The target is an OmpR/PhoB-type domain-containing protein from Bacillales.

Target sequence: MYLDKDCYLDVSQEVLVKRGLRIHFSRIQFRILERLAQDICRPVSSEEIIAYAWGPHSLVSKDELYVYINRIRNRLEDNPKKPKYLLSVRGYGYILFQRVKDTDLLKKH

Starting nanobody, numbered sequentially along its chain: QLQLVESGGGLVQAGGSMRLSCAASRNIFLYELGWHRQAPGKQRELVAKIKFGSPDYADSVKGRFTISRDNTKNTVYLQMNSLKVEDTAVYYCAAESLIDDGRYWGQGTQVTVSS

Predicted starting complex, target first:
Amino acid sequence: MYLDKDCYLDVSQEVLVKRGLRIHFSRIQFRILERLAQDICRPVSSEEIIAYAWGPHSLVSKDELYVYINRIRNRLEDNPKKPKYLLSVRGYGYILFQRVKDTDLLKKH
Amino acid sequence: QLQLVESGGGLVQAGGSMRLSCAASRNIFLYELGWHRQAPGKQRELVAKIKFGSPDYADSVKGRFTISRDNTKNTVYLQMNSLKVEDTAVYYCAAESLIDDGRYWGQGTQVTVSS
Repeated sequence: MYLDKDCYLDVSQEVLVKRGLRIHFSRIQFRILERLAQDICRPVSSEEIIAYAWGPHSLVSKDELYVYINRIRNRLEDNPKKPKYLLSVRGYGYILFQRVKDTDLLKKH
Repeated sequence: QLQLVESGGGLVQAGGSMRLSCAASRNIFLYELGWHRQAPGKQRELVAKIKFGSPDYADSVKGRFTISRDNTKNTVYLQMNSLKVEDTAVYYCAAESLIDDGRYWGQGTQVTVSS
């Protein structure tokens, strides 16, 4: 799955290929990305992400999810403090964007 | 950019009802939508806002006003019932992005409630 022309998420190998470099994720980090990629360009609730990544009976908090989101951003984003692919949806959860097409309506201006 | 255009304002008698509409130029599903109003000589105040079907109201309009949205029509509504003279104001549609710092305002529509 391409997130950008030079940014590719390989679900089968559980890696990100960014500008030709292979970047591995931990199992939990990858499951978070995988769940978000299943609904690419659509928001997924924090509760649904937690249930997918840690299991439906997990005691993992939204604050703990936020720690993992930041770890993913550090590897995925060119600037983790100004993300363009993995964005927070305030009061709900997270969204994973593609920058290839049809994401112009989600631009920050 | 997001453009917002209000409609439905006008003159109404106290105790009456009126529905405002706000058409957005783009998809609104990642926005918190709201209505603000500004009476002559007063500061602009929040009237109602809605995020993911969860509305919130100013105390002065609670029980009388209803905010709703139709994401398929990119439109947000304000149903105003039991109108009072003190509801007279210019009503502004507002959108706040849930994913960045984008904030957008309409040009406003006049609502005048006569006794």

All the structures and binding effects that follow are computed, and it would take experiments to confirm them.

## Mutant 1: I99F

We begin in the binder's CDR3 loop, where, per the model, I99F probably lowers affinity for the target. The original isoleucine rests against target V89 and F97, whereas the mutant cannot be placed on the target with confidence. Phenylalanine is also hydrophobic, so shape may be the problem. The starting design remains our template, the best design so far, from which the next mutant is made.

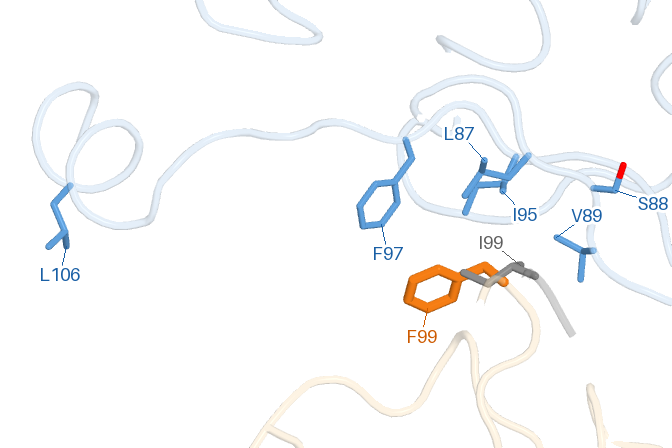
I99F near target V89 and F97, with the old side chain gray, the new one orange and target residues blue. The close-ups each come from a single predicted structure, whose polar contacts are dashed; the description keeps to bonds found in a majority of the models.

## Mutant 2: I99L

The bottom line on I99L is poorer predicted binding. Leucine is the same size as isoleucine, yet the fit against target V89 and F97 gives way to an uncertain binding mode. Perhaps this patch prefers a side chain that branches close to the backbone. We keep I99.

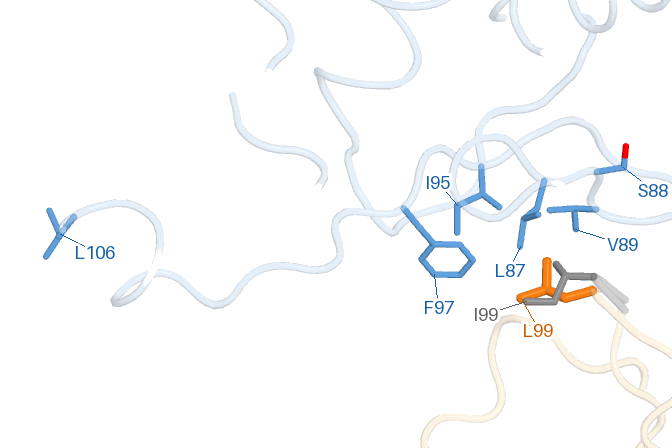
I99L beside target L87, V89 and F97.

## Mutant 3: L98G

According to the structural model, L98G decreases binding to the target. This CDR3 leucine lies against target V89, while its backbone hydrogen-bonds to the backbone of target R90. Glycine removes the side chain and adds flexibility, and either could explain why no reliable complex emerges. L98 stays.

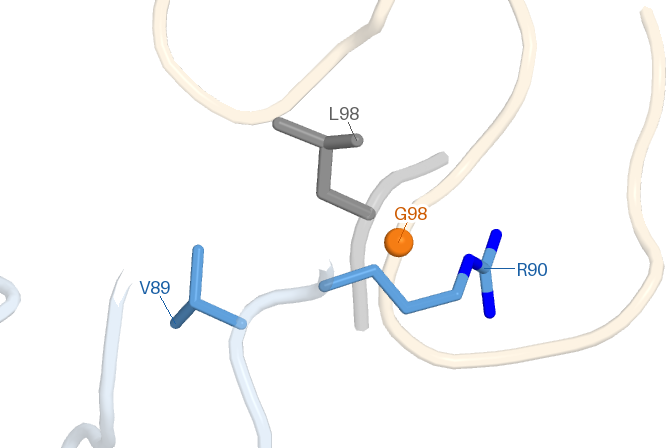
L98G laid onto the template's pose, near target V89 and R90.

## Mutant 4: F52Q

Over in CDR2, F52Q probably leaves the binder holding the target less tightly, as modelled. The phenylalanine ring covers target V89 and Y92; with glutamine, the binder's position is uncertain. A polar amide is plausibly a poor partner for those largely nonpolar surfaces, and we keep the template.

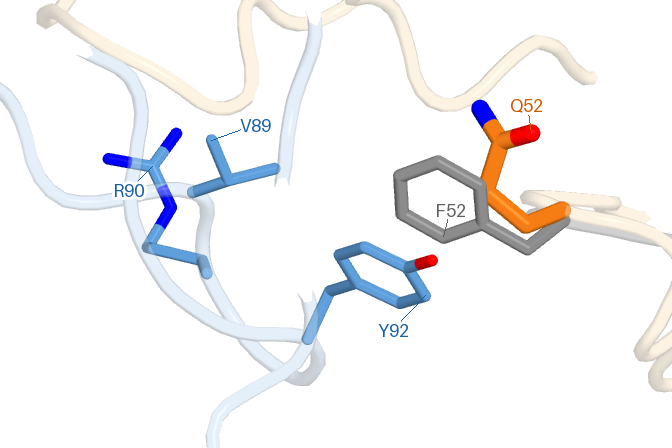
F52Q superimposed on the template's pose, with target V89, R90 and Y92.

## Mutant 5: F52W

F52W likely makes a looser binder than the template, by this prediction. Tryptophan preserves the aromatic character facing target V89 and Y92, but the model finds no convincing way to dock it. The larger ring may be too bulky here, and F52 is retained.

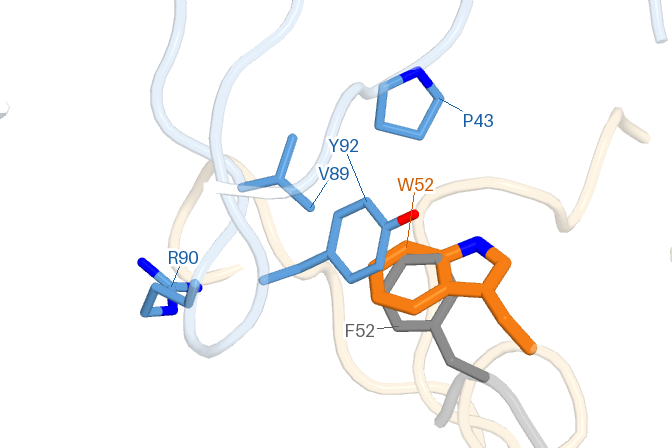
F52W among target P43, V89, R90 and Y92.

## Mutant 6: L98I and D100T

Per the model, L98I together with D100T probably lowers affinity. In the template, both CDR3 residues hydrogen-bond to target R90 through their backbones, and L98 also meets target V89. The mutant's placement is too doubtful to tell us what survives or which substitution is responsible. Neither is carried forward.

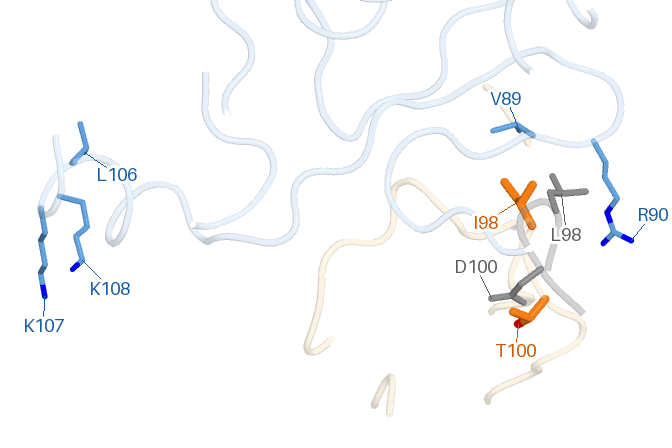
L98I and D100T with target V89, R90 and L106.

## Mutant 7: L98I

For L98I alone, the bottom line is poorer predicted binding. Again we get no dependable complex, so this substitution does harm even without D100T. Moving the branch toward the backbone may disturb the fit to target V89 or the hydrogen bond with target R90. We keep leucine at 98 and isoleucine at 99, and notice that the two isomers are interchangeable at neither position.

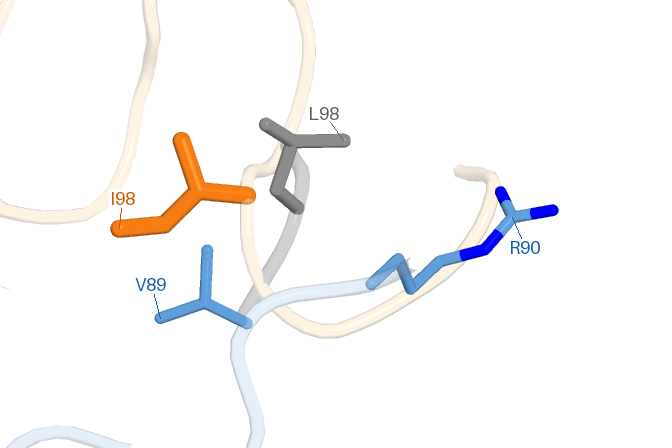
L98I next to target V89 and R90.

## Mutant 8: I99R and G102K

According to the structural model, I99R with G102K decreases binding. Binder I99 sits against target V89 and F97, while G102, further along CDR3, has no consistent partner. The mutant has no clear binding mode. A charge on that hydrophobic patch is the natural suspect, though the lysine could contribute too. We set both aside.

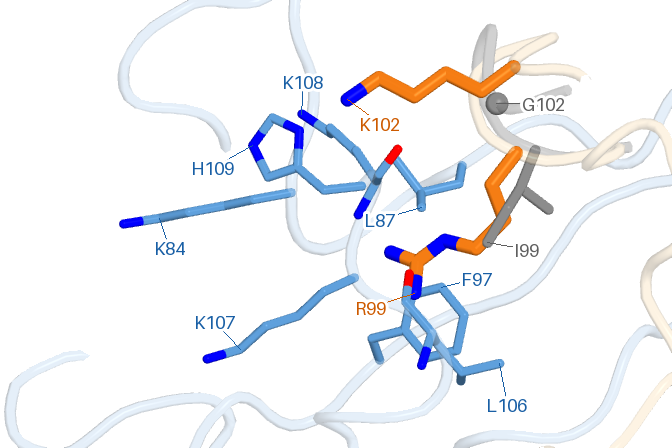
I99R and G102K laid onto the template's pose, near target L87, F97 and K108.

## Mutant 9: E96V and I99F

Combining E96V and I99F probably leaves the binder less tightly bound, as computed. Binder E96, in CDR3, forms a salt bridge with target R90 that valine cannot make, and I99 contacts target V89 and F97. The new contacts are unresolved. Since I99F is already unfavorable alone, we cannot say what the salt bridge is worth. The template stands.

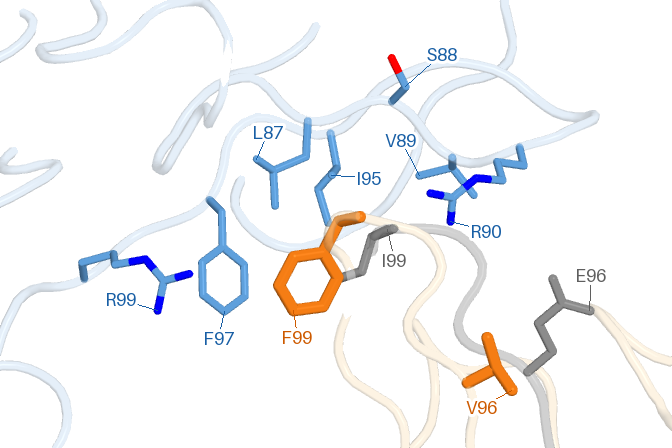
E96V and I99F with target V89, R90 and F97.

## Mutant 10: S97I

The predicted effect of S97I is reduced target engagement relative to the template. This CDR3 serine hydrogen-bonds to target R90 through its backbone, which isoleucine could in principle also do. Yet the mutant cannot be docked reliably, so a bulky, branched side chain may distort the loop. S97 stays.

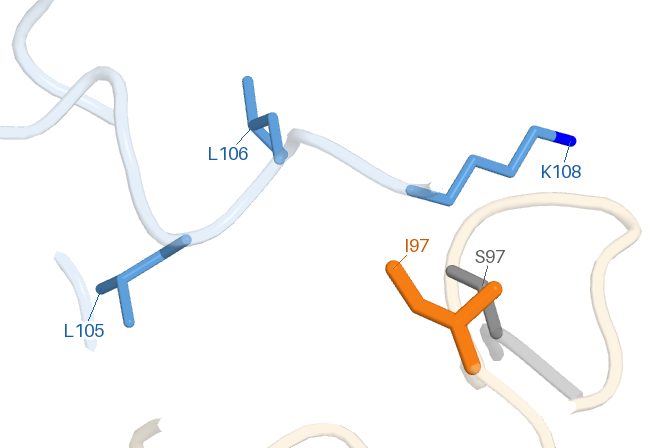
S97I near target L105, L106 and K108.

## Mutant 11: F29D

In CDR1, F29D likely makes a tighter binder than the template, by the model's estimate. Phenylalanine leans on target P43, while aspartate makes no persistent contact with the target, so the contacts do not explain the gain. This mutant becomes our template.

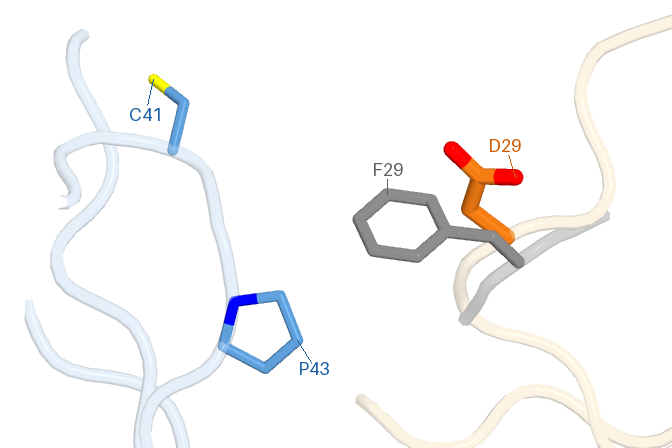
F29D beside target C41 and P43.

## Mutant 12: L30W

Per the model, L30W probably boosts affinity. In the current template, this CDR1 leucine touches target P43 and I95. Tryptophan keeps I95 and trades P43 for target F97, and its broad ring may cover that hydrophobic surface better. Elsewhere, binder K51 gains a hydrogen bond to the backbone of target R90. We carry W30 forward along with D29.

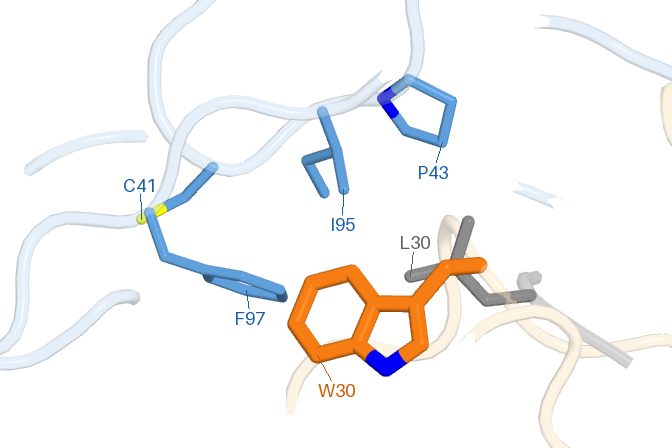
L30W with target P43, I95 and F97.

## Mutant 13: F52I and G53K

The bottom line on F52I plus G53K is improved predicted binding. By now, binder F52 contacts target P43, V89 and Y92; isoleucine keeps P43 and Y92. Next door in CDR2, lysine just grazes target Y92, where glycine has no regular contact, and binder K51 loses its hydrogen bond to target R90. These contacts offer no obvious reason for the gain, and we cannot credit either substitution separately. Both enter the template.

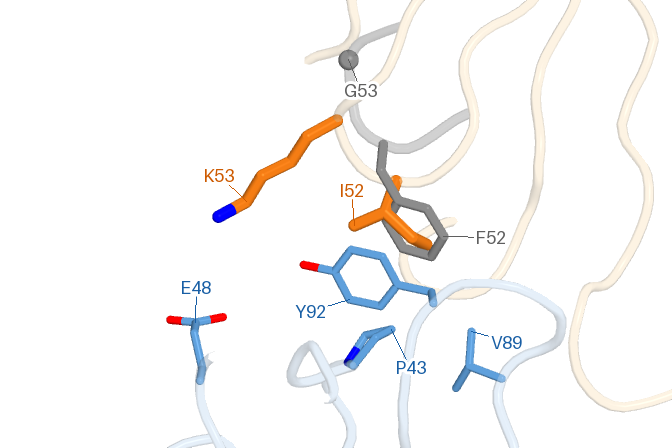
F52I and G53K near target P43, E48, V89 and Y92.

## Mutant 14: D100G

According to the structural model, D100G leaves binding essentially unaffected. Glycine makes the same backbone hydrogen bond to target R90 as aspartate, which suggests that the acidic side chain adds little. With no clear gain, the template keeps D100.

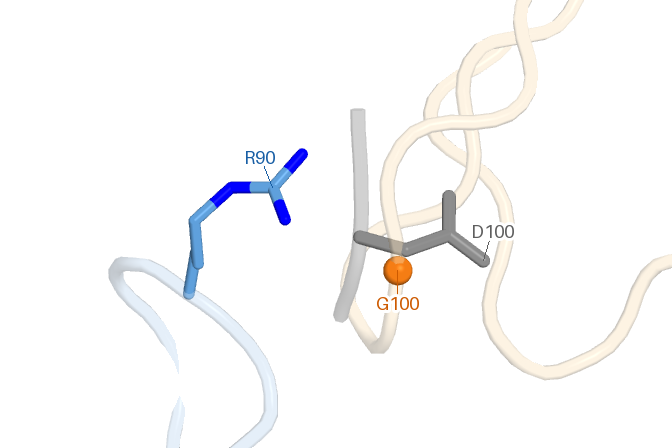
D100G beside target R90.

## Mutant 15: I52M and L98E

I52M with L98E probably leaves the binder holding on far less tightly, as modelled. Methionine still meets target P43 and Y92. Glutamate at 98 keeps the backbone hydrogen bond and forms a salt bridge with target R90, but gives up the packing against target V89. Meanwhile, binder E96 loses its own salt bridge to R90, and binder K51 regains its bond to that residue's backbone.

So one salt bridge replaces another while a hydrophobic contact disappears. That may explain the drop, although methionine could share the blame. We keep neither substitution.

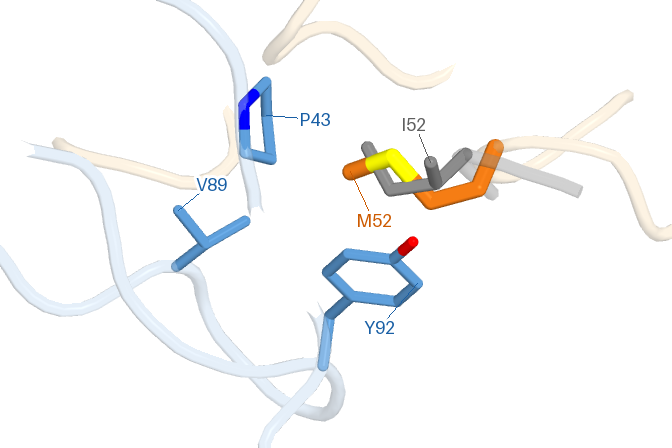
I52M with target P43, V89 and Y92.

## Mutant 16: I52T

With I52T, predicted target engagement is sharply reduced relative to the template. Threonine still touches target Y92 but no longer reaches target P43. It branches like isoleucine while being shorter and more polar, so the site seems to need enough nonpolar bulk to span both residues. I52 stays.

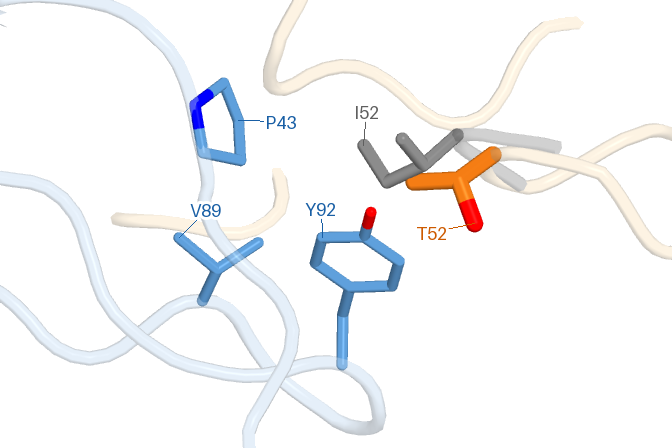
I52T beside target P43, V89 and Y92.

## Mutant 17: I52L and D100E

I52L with D100E likely makes a much looser binder than the template, by this prediction. Leucine preserves the contacts with target P43 and Y92, but glutamate at 100 only brushes target R90, and the backbone hydrogen bond is gone. That loss could matter, as could leucine's different shape; this pair does not separate them. The template is unchanged.

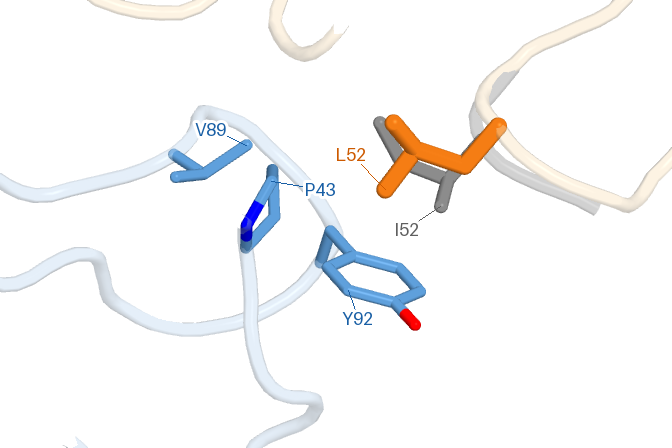
I52L near target P43, V89 and Y92.

## Mutant 18: L98Y and D100Q

Per the model, L98Y with D100Q probably lowers affinity by a wide margin. The template uses L98 to contact target V89 and both backbones to hold target R90, while the mutant yields no trustworthy arrangement. Tyrosine may be too large for leucine's place, though glutamine may also play a part. Neither is kept.

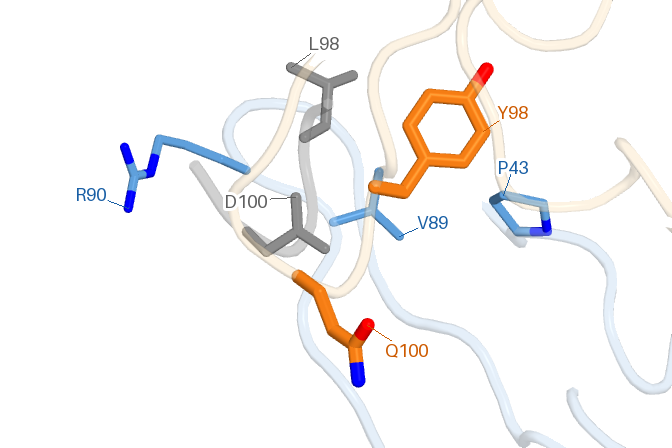
L98Y and D100Q with target P43, V89 and R90.

## What this target wants

The best design overall is mutant 13, which carries F29D, L30W, F52I and G53K and is predicted to bind far better than the starting nanobody.

Its sequence: QLQLVESGGGLVQAGGSMRLSCAASRNIDWYELGWHRQAPGKQRELVAKIKIKSPDYADSVKGRFTISRDNTKNTVYLQMNSLKVEDTAVYYCAAESLIDDGRYWGQGTQVTVSS

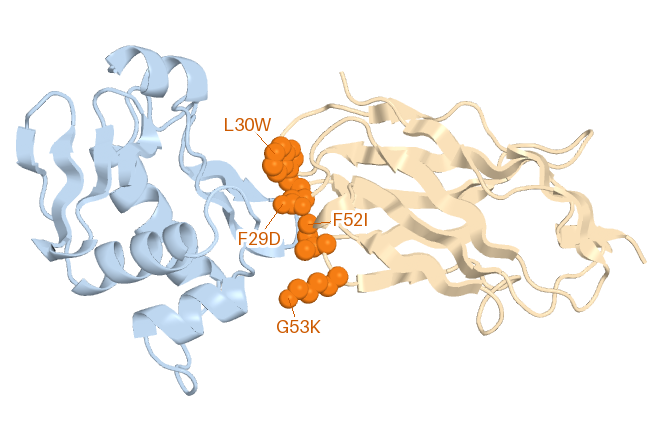
The whole final complex, with the target pale blue, the binder pale orange and the side chains that differ from the start as orange spheres.

The predictions favor a binder that holds target R90 with CDR3 and covers the neighboring hydrophobic surface with closely fitted side chains. In the confidently modelled final complex, binder E96 supplies the negative charge for R90, and the backbones of binder S97, L98 and D100 supply hydrogen bonds. Small serine is preferred to isoleucine at 97, and either aspartate or glycine serves at 100.

For the hydrophobic contacts, the model favors leucine at 98 against target V89, and isoleucine at 99 against target L87, V89 and F97. It favors a large aromatic, tryptophan, at 30 against target I95 and F97, and a medium-sized nonpolar residue at 52 spanning target P43 and Y92, here isoleucine accompanied by binder K53. At 29, aspartate is preferred to phenylalanine, even without a lasting contact.

The predictions argue against polar residues or tryptophan at 52, and against charging, shrinking or reshaping binder L98 and I99, although the evidence on charge comes only from paired substitutions. At those two positions, even exchanging leucine and isoleucine is expected to weaken binding.